# Fitting a minibinder to a toxin-activating lysine-acyltransferase

The surface this binder covers is part loop and part helix. It includes a stretch near the target's N-terminus, the helix that follows it, and helical segments further along the chain, with a mix of polar and hydrophobic side chains. The target is a toxin-activating lysine-acyltransferase from Ascidiaceihabitans sp., or possibly one domain of it.

Target sequence: MGTNKTDVPTSEEFTSTLGKASWLLAQSALHKNMPVSWIEPNIMAPLMFKQLRVFTRGNQPLAFLTWGYVSFAVSERLKHPDYQIALTDWRSGPDVAVVECVSPFVDGEQFKINFLKEVEQAKAARI

Starting sequence of the 67-residue minibinder: MSKKDIEFMLEEFEKAIKKNAKKNGFDPEEVEKFVKEFKKAVKKSGYPHSFFVYYLFIEFFEEFRKQ

A model of the two together, with the target as the first chain:
Amino acid sequence: MGTNKTDVPTSEEFTSTLGKASWLLAQSALHKNMPVSWIEPNIMAPLMFKQLRVFTRGNQPLAFLTWGYVSFAVSERLKHPDYQIALTDWRSGPDVAVVECVSPFVDGEQFKINFLKEVEQAKAARI
Amino acid sequence: MSKKDIEFMLEEFEKAIKKNAKKNGFDPEEVEKFVKEFKKAVKKSGYPHSFFVYYLFIEFFEEFRKQ
């Protein structure tokens, strides 16, 4: 029980994950002063698409990561630090791009690297 | 979130429901009816804020799953 086999989160999954992501933002020196309005386009949108993952140790959230399935054009725009991701960008093409990686307690690069390795392994298994 | 954005989200939710309908034991015709009525309700409401659309979809889908 608790396994949601659809590509749409349940109400409980949405609110629980939003709470964990928000708590991690509050712990992050880089994100703690962002306006609340940042959450909808950057957290809620990918969460509704099930394109947000929380990494934990036991029950303790450590980090979260969002990704998009993007076009080349969107992947290039995402390299610009001032670019504001649009709703359609999250599902603009076939390529996986990490959009946010919030890791206030540990090195976030390893979560990103491991996630991208999992994506490549999953793509190979489908062939 | 614009009217165009809300319509995009509705399309993506429709795909998600239909992709897994057979696996979850949903009747395809009942799924189509649910999606049609939900889109109609969103349009009739005047395209509320994007967060409200998320809430409506989650609640409608949860009620559909209980049938």

Every structure and binding effect here is predicted by computer, and none is measured. Each round mutates the running best and is compared with it, beginning with a starting design that has no reliable placement on the target. Mutations always refer to the binder.

## Round 1: p.Glu12Asp/p.Phe13Tyr/p.Tyr54Arg/p.Glu62Asn

For the p.Glu12Asp/p.Phe13Tyr/p.Tyr54Arg/p.Glu62Asn variant, the predicted strength of binding shrinks. Binder helix 1 gets a shorter acid and an extra hydroxyl, while helix 3 trades a ring for a positive charge and loses an acid. Neither design docks convincingly, so contacts cannot explain the result.

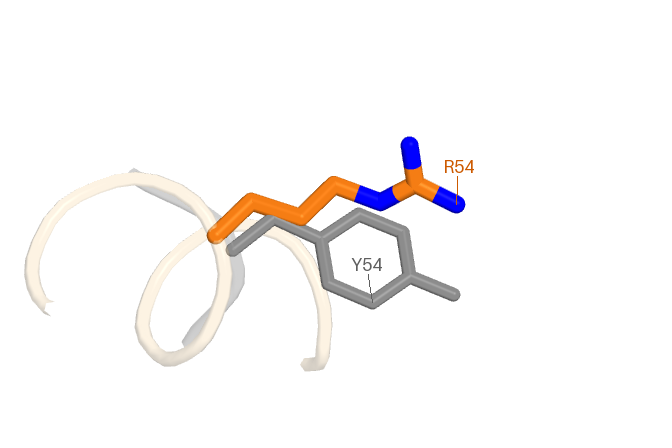
The p.Tyr54Arg site, with the old binder laid onto the new pose, shows the old side chain in gray and the new in orange, while target residues, blue in close-ups, are too distant to draw. Each close-up shows one of several predicted models, with close polar atoms joined by dashes; the text counts only contacts that most of the models share.

## Round 2: p.Met9Phe/p.Glu12Gln

My guess from the prediction is that p.Met9Phe/p.Glu12Gln weakens binding. In binder helix 1, a flexible side chain becomes a rigid ring and an acid becomes a neutral amide. The pose stays uncertain, and the two effects cannot be separated.

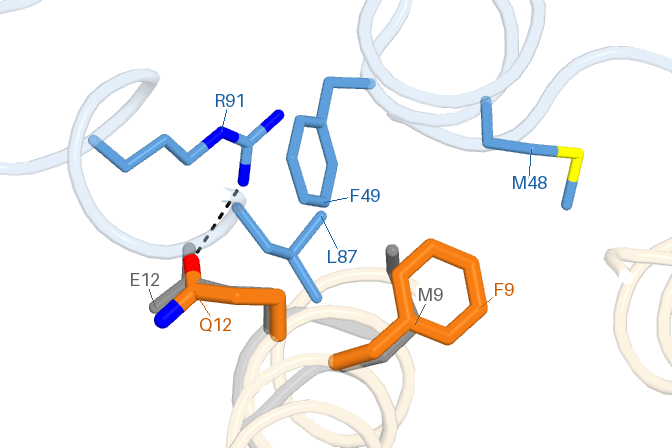
Close-up of p.Met9Phe/p.Glu12Gln with target Met48, Phe49, Leu87 and Arg91.

## Round 3: p.Lys19Ala/p.Glu62Tyr

Binding is evaluated for p.Lys19Ala/p.Glu62Tyr, which is predicted to hurt it. The pair removes a positive charge from binder helix 1 and replaces an acid in helix 3 with an aromatic ring. There are no dependable contacts to say why.

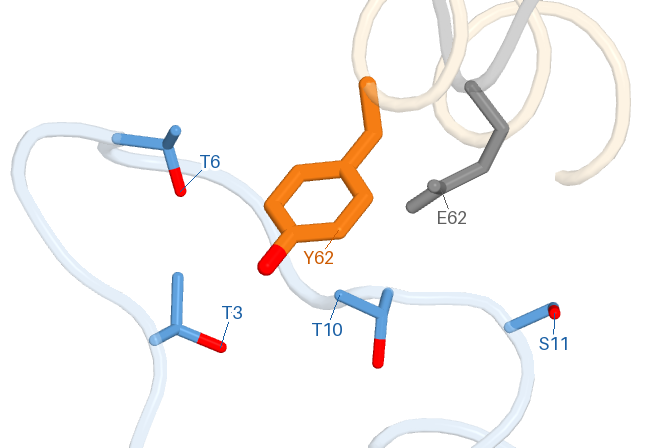
Close-up of p.Glu62Tyr with target Thr3, Thr6, Thr10 and Ser11.

## Round 4: p.Met1Phe/p.Phe8Arg/p.Asn24Asp/p.Phe61Trp

For the p.Met1Phe/p.Phe8Arg/p.Asn24Asp/p.Phe61Trp variant, modelled binding strength falls. The binder gains a ring at its N-terminus, new charges in helix 1 and a larger ring in helix 3. With no settled pose, the loss cannot be traced to any one of them.

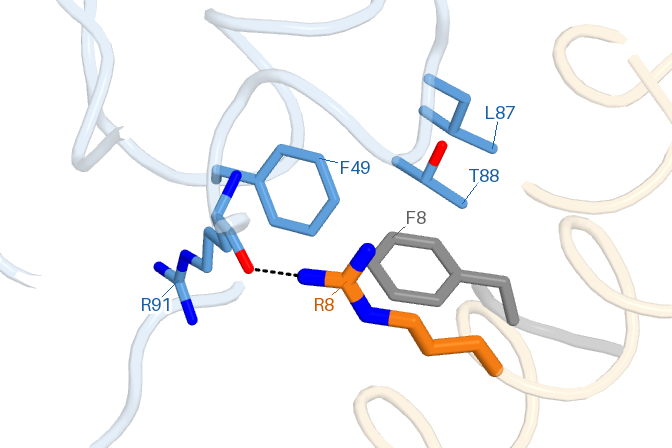
Close-up of p.Phe8Arg with target Phe49, Leu87, Thr88 and Arg91.

## Round 5: p.Lys15Glu

Going by the computation, I expect p.Lys15Glu to weaken binding. It reverses a charge on binder helix 1. Repulsion from the binder's own Glu11 and Glu12, about a turn away, is possible, but there is no trustworthy interface to inspect.

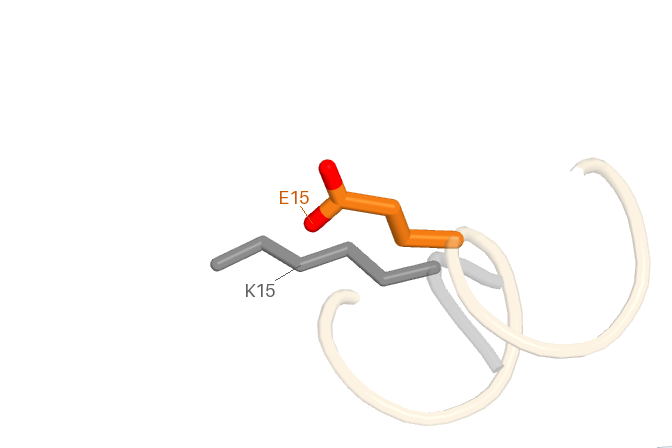
Close-up of p.Lys15Glu, with no target residue near enough to draw.

## Round 6: p.Phe13Gln/p.Ile58Gln

Binding is computed for p.Phe13Gln/p.Ile58Gln, and it suffers. Hydrophobic side chains in binder helices 1 and 3 become polar amides. That may remove surface needed for folding or docking, though the pose is too uncertain to tell.

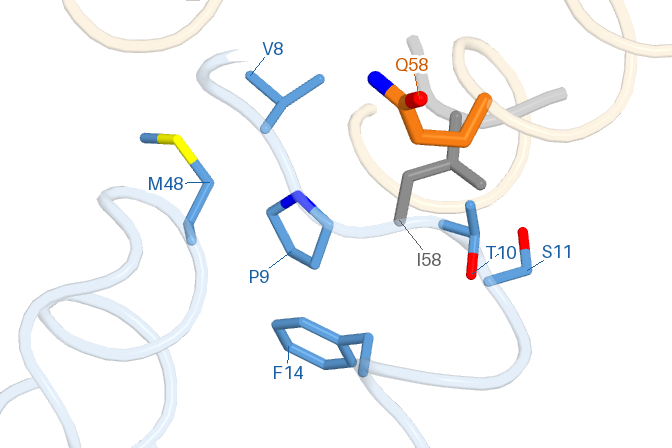
Close-up of p.Ile58Gln with target Val8, Pro9, Thr10, Ser11, Phe14 and Met48.

## Round 7: p.Ala16Glu

For the p.Ala16Glu variant, the expected strength of binding shrinks. A methyl group in binder helix 1 gives way to a longer, charged side chain. The site may dislike bulk or negative charge, but no reliable contacts confirm it. The starting design is still the running best.

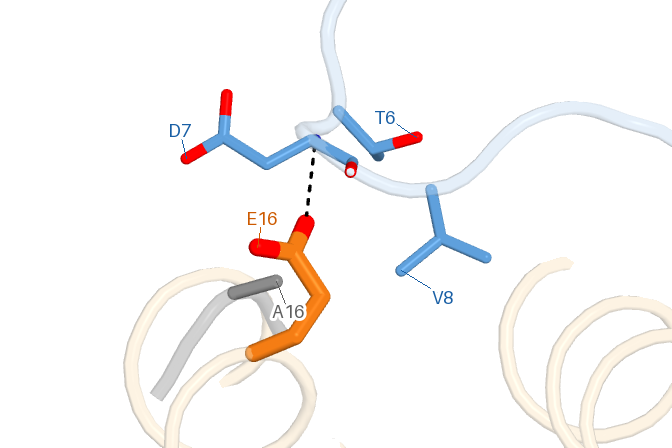
Close-up of p.Ala16Glu with target Thr6, Asp7 and Val8.

## Round 8: p.Glu12Gln/p.Ala16Gly

My guess from the prediction is that p.Glu12Gln/p.Ala16Gly strengthens binding, and it becomes the running best. The binder now takes a definite position. Its Gln12 lies against target Phe49 and Arg91 and hydrogen-bonds to that arginine, while its Gly16 just grazes target Asp7.

Glycine may leave room for the target's loop, and the nearby acid would also fit the poor showing of glutamate in round 7. Still, neither mutation is tested alone, and p.Glu12Gln was part of a losing pair in round 2, so the credit stays with the combination.

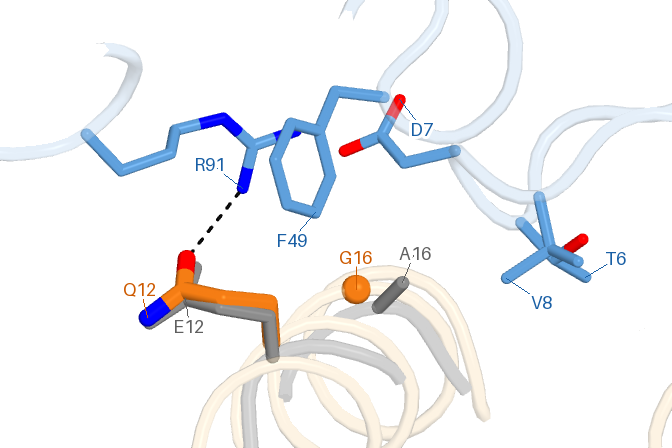
Close-up of p.Glu12Gln/p.Ala16Gly with target Thr6, Asp7, Val8, Phe49 and Arg91.

## Round 9: p.Phe8Tyr/p.Met9Leu/p.Phe51Ser/p.Tyr54Phe

Binding is evaluated for p.Phe8Tyr/p.Met9Leu/p.Phe51Ser/p.Tyr54Phe, which is predicted to hurt it. In the running best, binder Phe8 rests on target Leu87, Thr88 and Arg91, and binder Met9 on target Met48. Binder Phe51 covers target Glu40, Met44, Ala45 and Met48, while binder Tyr54 meets target Phe14 and Met48.

The variant loses its clear pose. Replacing a broad ring with a small, polar serine is the most drastic change and a plausible cause, but it is not isolated.

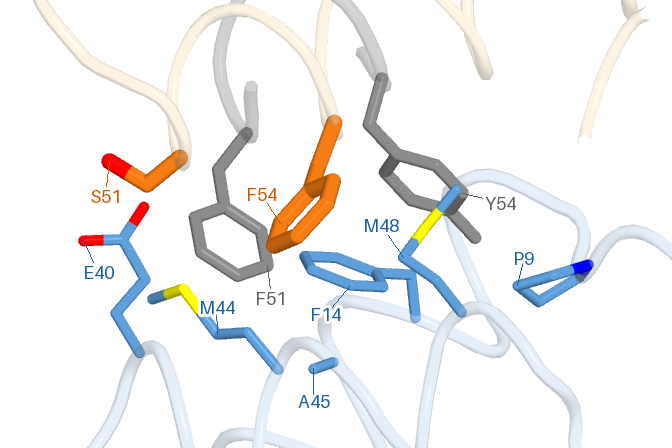
Close-up of p.Phe51Ser/p.Tyr54Phe with target Pro9, Phe14, Glu40, Met44, Ala45 and Met48.

## Round 10: p.Lys19Ser/p.Phe51Tyr/p.Tyr54Ala/p.Glu62Asp

For the p.Lys19Ser/p.Phe51Tyr/p.Tyr54Ala/p.Glu62Asp variant, the predicted strength of binding grows, and all four mutations carry forward. Binder Tyr51 keeps the old ring's packing and adds a hydrogen bond to the backbone of target Glu40. Binder Ala54 gives up target Phe14 but still touches Met48. Binder Asp62 retains the hydrogen bond to the backbone of target Ser11, adds one to its side chain and leans on target Thr10. Binder position 19 has no lasting contact before or after.

Elsewhere, binder Ile58 now reaches target Pro9, and binder Arg65 hydrogen-bonds to the backbone of target Val8 and Pro9. Smaller side chains may let helix 3 settle closer to this loop, although no single mutation can claim the gain.

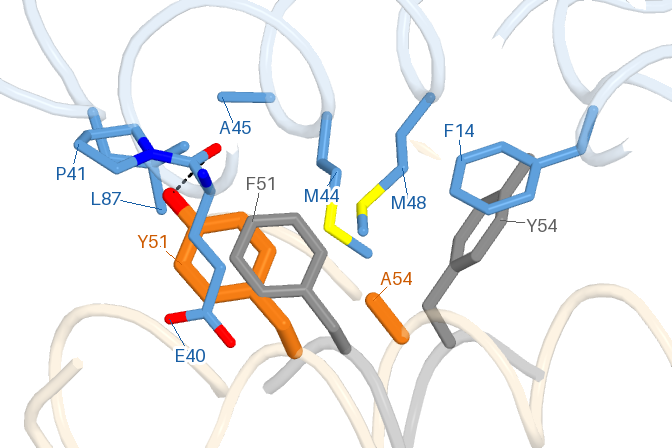
Close-up of p.Phe51Tyr/p.Tyr54Ala with target Phe14, Glu40, Pro41, Met44, Ala45, Met48 and Leu87.

## Round 11: p.Glu59Gln

From the modelling, I expect p.Glu59Gln to leave binding about unchanged. Acid and amide alike only brush target Ser11, so the charge probably matters little at this edge of the interface. The mutation is not kept.

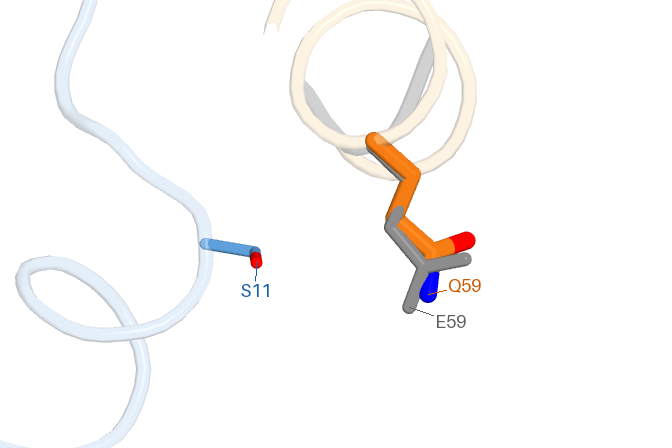
Close-up of p.Glu59Gln with target Ser11.

## Round 12: p.Met9Pro/p.Tyr55Gln

Binding is computed for p.Met9Pro/p.Tyr55Gln, and it suffers badly. Beforehand, binder Met9 nestles among target Met48, Phe49 and Leu87, and binder Tyr55 lies across target Ser11, Phe14 and Thr15. Afterward, the binder cannot be placed with confidence. Proline lacks the backbone NH that a helix uses for hydrogen bonding, and glutamine lacks an aromatic face, so either could do the damage.

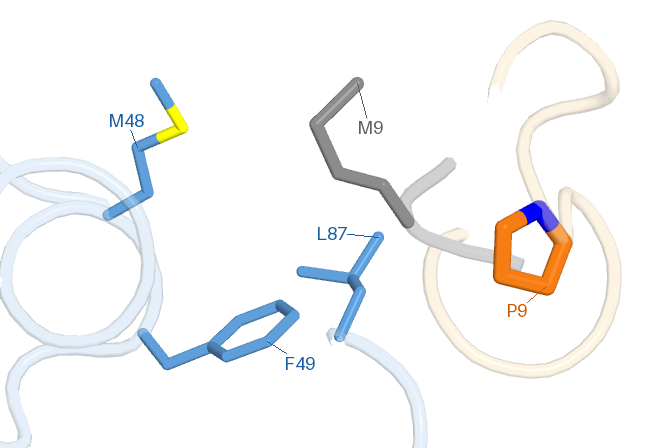
Close-up of p.Met9Pro, with the variant laid onto the earlier design's pose, beside target Met48, Phe49 and Leu87.

## Round 13: p.Ile58Leu

For the p.Ile58Leu variant, modelled binding strength grows, giving a new running best. Binder Ile58 touches target Pro9 and Ser11. Leucine keeps those contacts and also reaches target Phe14 and Met48.

The two side chains are the same size, but leucine branches one carbon further from the backbone. That shape seems to fill the hydrophobic space better, and leucine's greater preference for helices may also help.

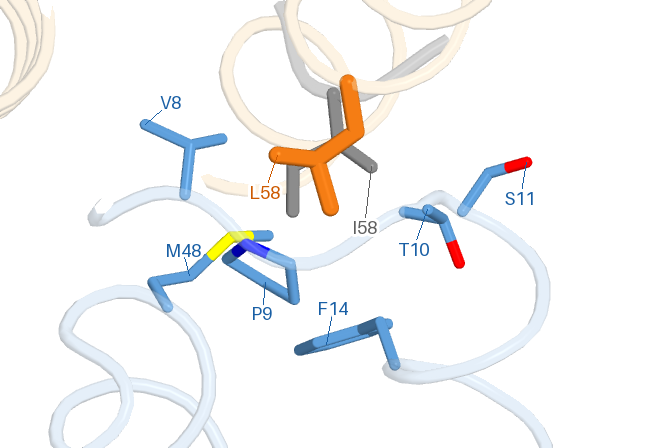
Close-up of p.Ile58Leu with target Val8, Pro9, Thr10, Ser11, Phe14 and Met48.

## Round 14: p.Tyr55Leu

My guess from the prediction is that p.Tyr55Leu greatly weakens binding. The leucine holds on to target Phe14 and picks up Met48, but loses the tyrosine's contacts with target Ser11 and Thr15. Being hydrophobic is apparently not enough here, and the long, flat tyrosine probably spans this target helix better.

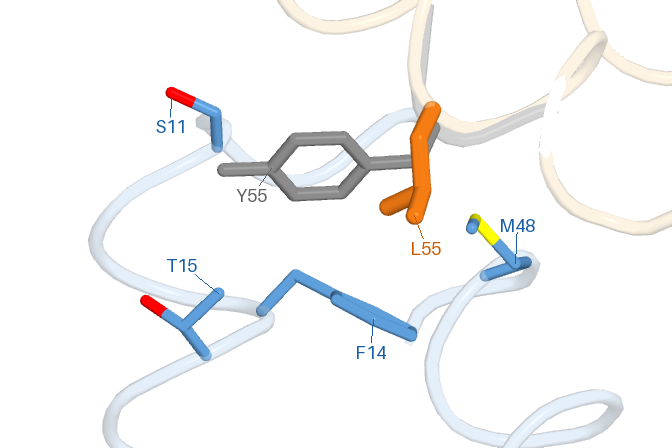
Close-up of p.Tyr55Leu with target Ser11, Phe14, Thr15 and Met48.

## Round 15: p.Phe8Gln

Binding is evaluated for p.Phe8Gln, which is predicted to hurt it severely. Without the binder ring that sits against target Leu87, Thr88 and Arg91, no convincing pose remains. This single change suggests that binder Phe8 is an anchor whose broad nonpolar face an amide cannot replace.

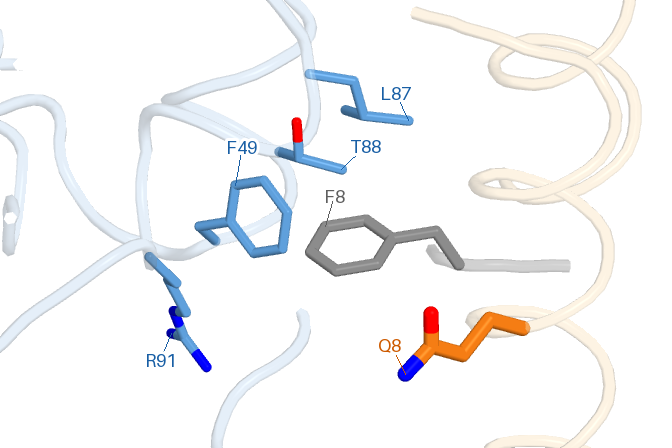
Close-up of p.Phe8Gln with target Phe49, Leu87, Thr88 and Arg91.

## Round 16: p.Ser45Thr/p.Glu59Gln

For the p.Ser45Thr/p.Glu59Gln variant, the expected strength of binding shrinks sharply. The mutated residues' own contacts do not explain it: binder position 45, in helix 2, makes no consistent contact, and position 59 still only skims target Ser11. However, binder Met9 loses its packing against target Met48 and Phe49.

Because p.Glu59Gln was roughly neutral in round 11, the branched threonine may be disturbing the binder's fold. That test preceded p.Ile58Leu, though, so a combined effect remains possible.

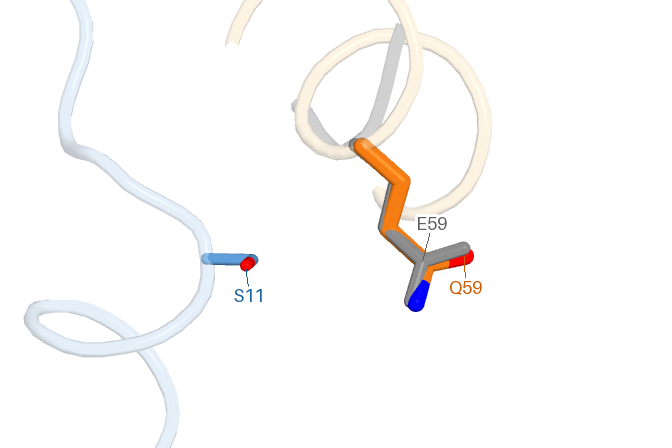
Close-up of p.Glu59Gln with target Ser11.

## Round 17: p.Tyr55Leu/p.Leu56Lys

Going by the computation, I expect p.Tyr55Leu/p.Leu56Lys to weaken binding substantially. Binder Leu55 again touches target Phe14 and Met48 while abandoning Ser11 and Thr15. Binder position 56 has no stable target contact as leucine or lysine. Since p.Tyr55Leu is very costly alone, it could account for the loss, and the lysine does not rescue it.

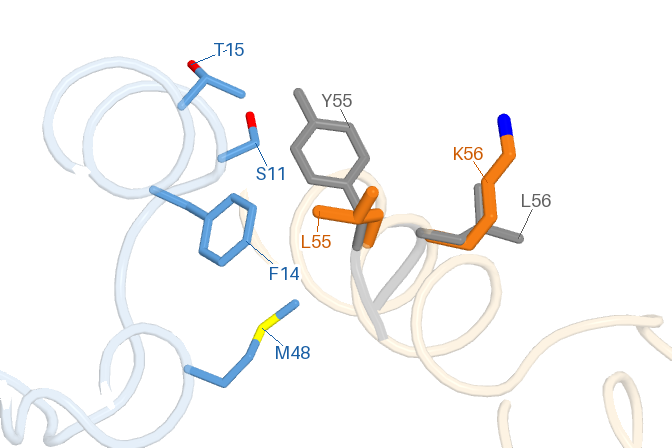
Close-up of p.Tyr55Leu/p.Leu56Lys with target Ser11, Phe14, Thr15 and Met48.

## What this target wants from a binder

The best design overall comes from round 13 and carries p.Glu12Gln/p.Ala16Gly/p.Lys19Ser/p.Phe51Tyr/p.Tyr54Ala/p.Ile58Leu/p.Glu62Asp. It is predicted to bind far better than the start, with a confidently modelled interface.

Final sequence: MSKKDIEFMLEQFEKGIKSNAKKNGFDPEEVEKFVKEFKKAVKKSGYPHSYFVAYLFLEFFDEFRKQ

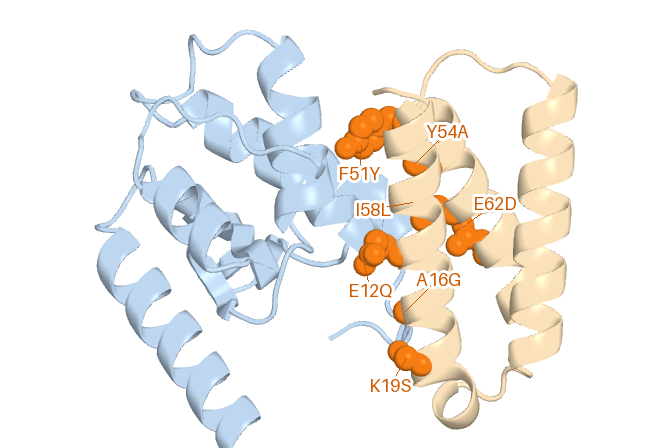
The whole final complex, with the target pale blue, the binder pale orange and side chains that differ from the start as orange spheres.

The predictions favor a binder that lays helices 1 and 3 over the hydrophobic surface around target Phe14, Met48, Phe49 and Leu87. The clearest evidence, from single mutations, supports binder Phe8, Tyr55 and Leu58. Contacts and grouped mutations also point to a flexible methionine at binder position 9 and aromatic rings at 13 and 51, with small residues accommodated at 16 and 54.

Around that center, the models favor polar side chains that can hydrogen-bond. Binder Gln12 pairs with target Arg91, binder Asn20 with target Asp7, binder Asp62 with target Ser11, and binder Arg65 with target Thr6 and the backbone of Val8.

The predictions argue against trading the binder's interface rings for polar, nonaromatic side chains, or placing leucine at its position 55, glutamate at 15 or 16, and probably proline within helix 1. They also suggest caution with mild changes away from the interface, which may disturb packing at a distance.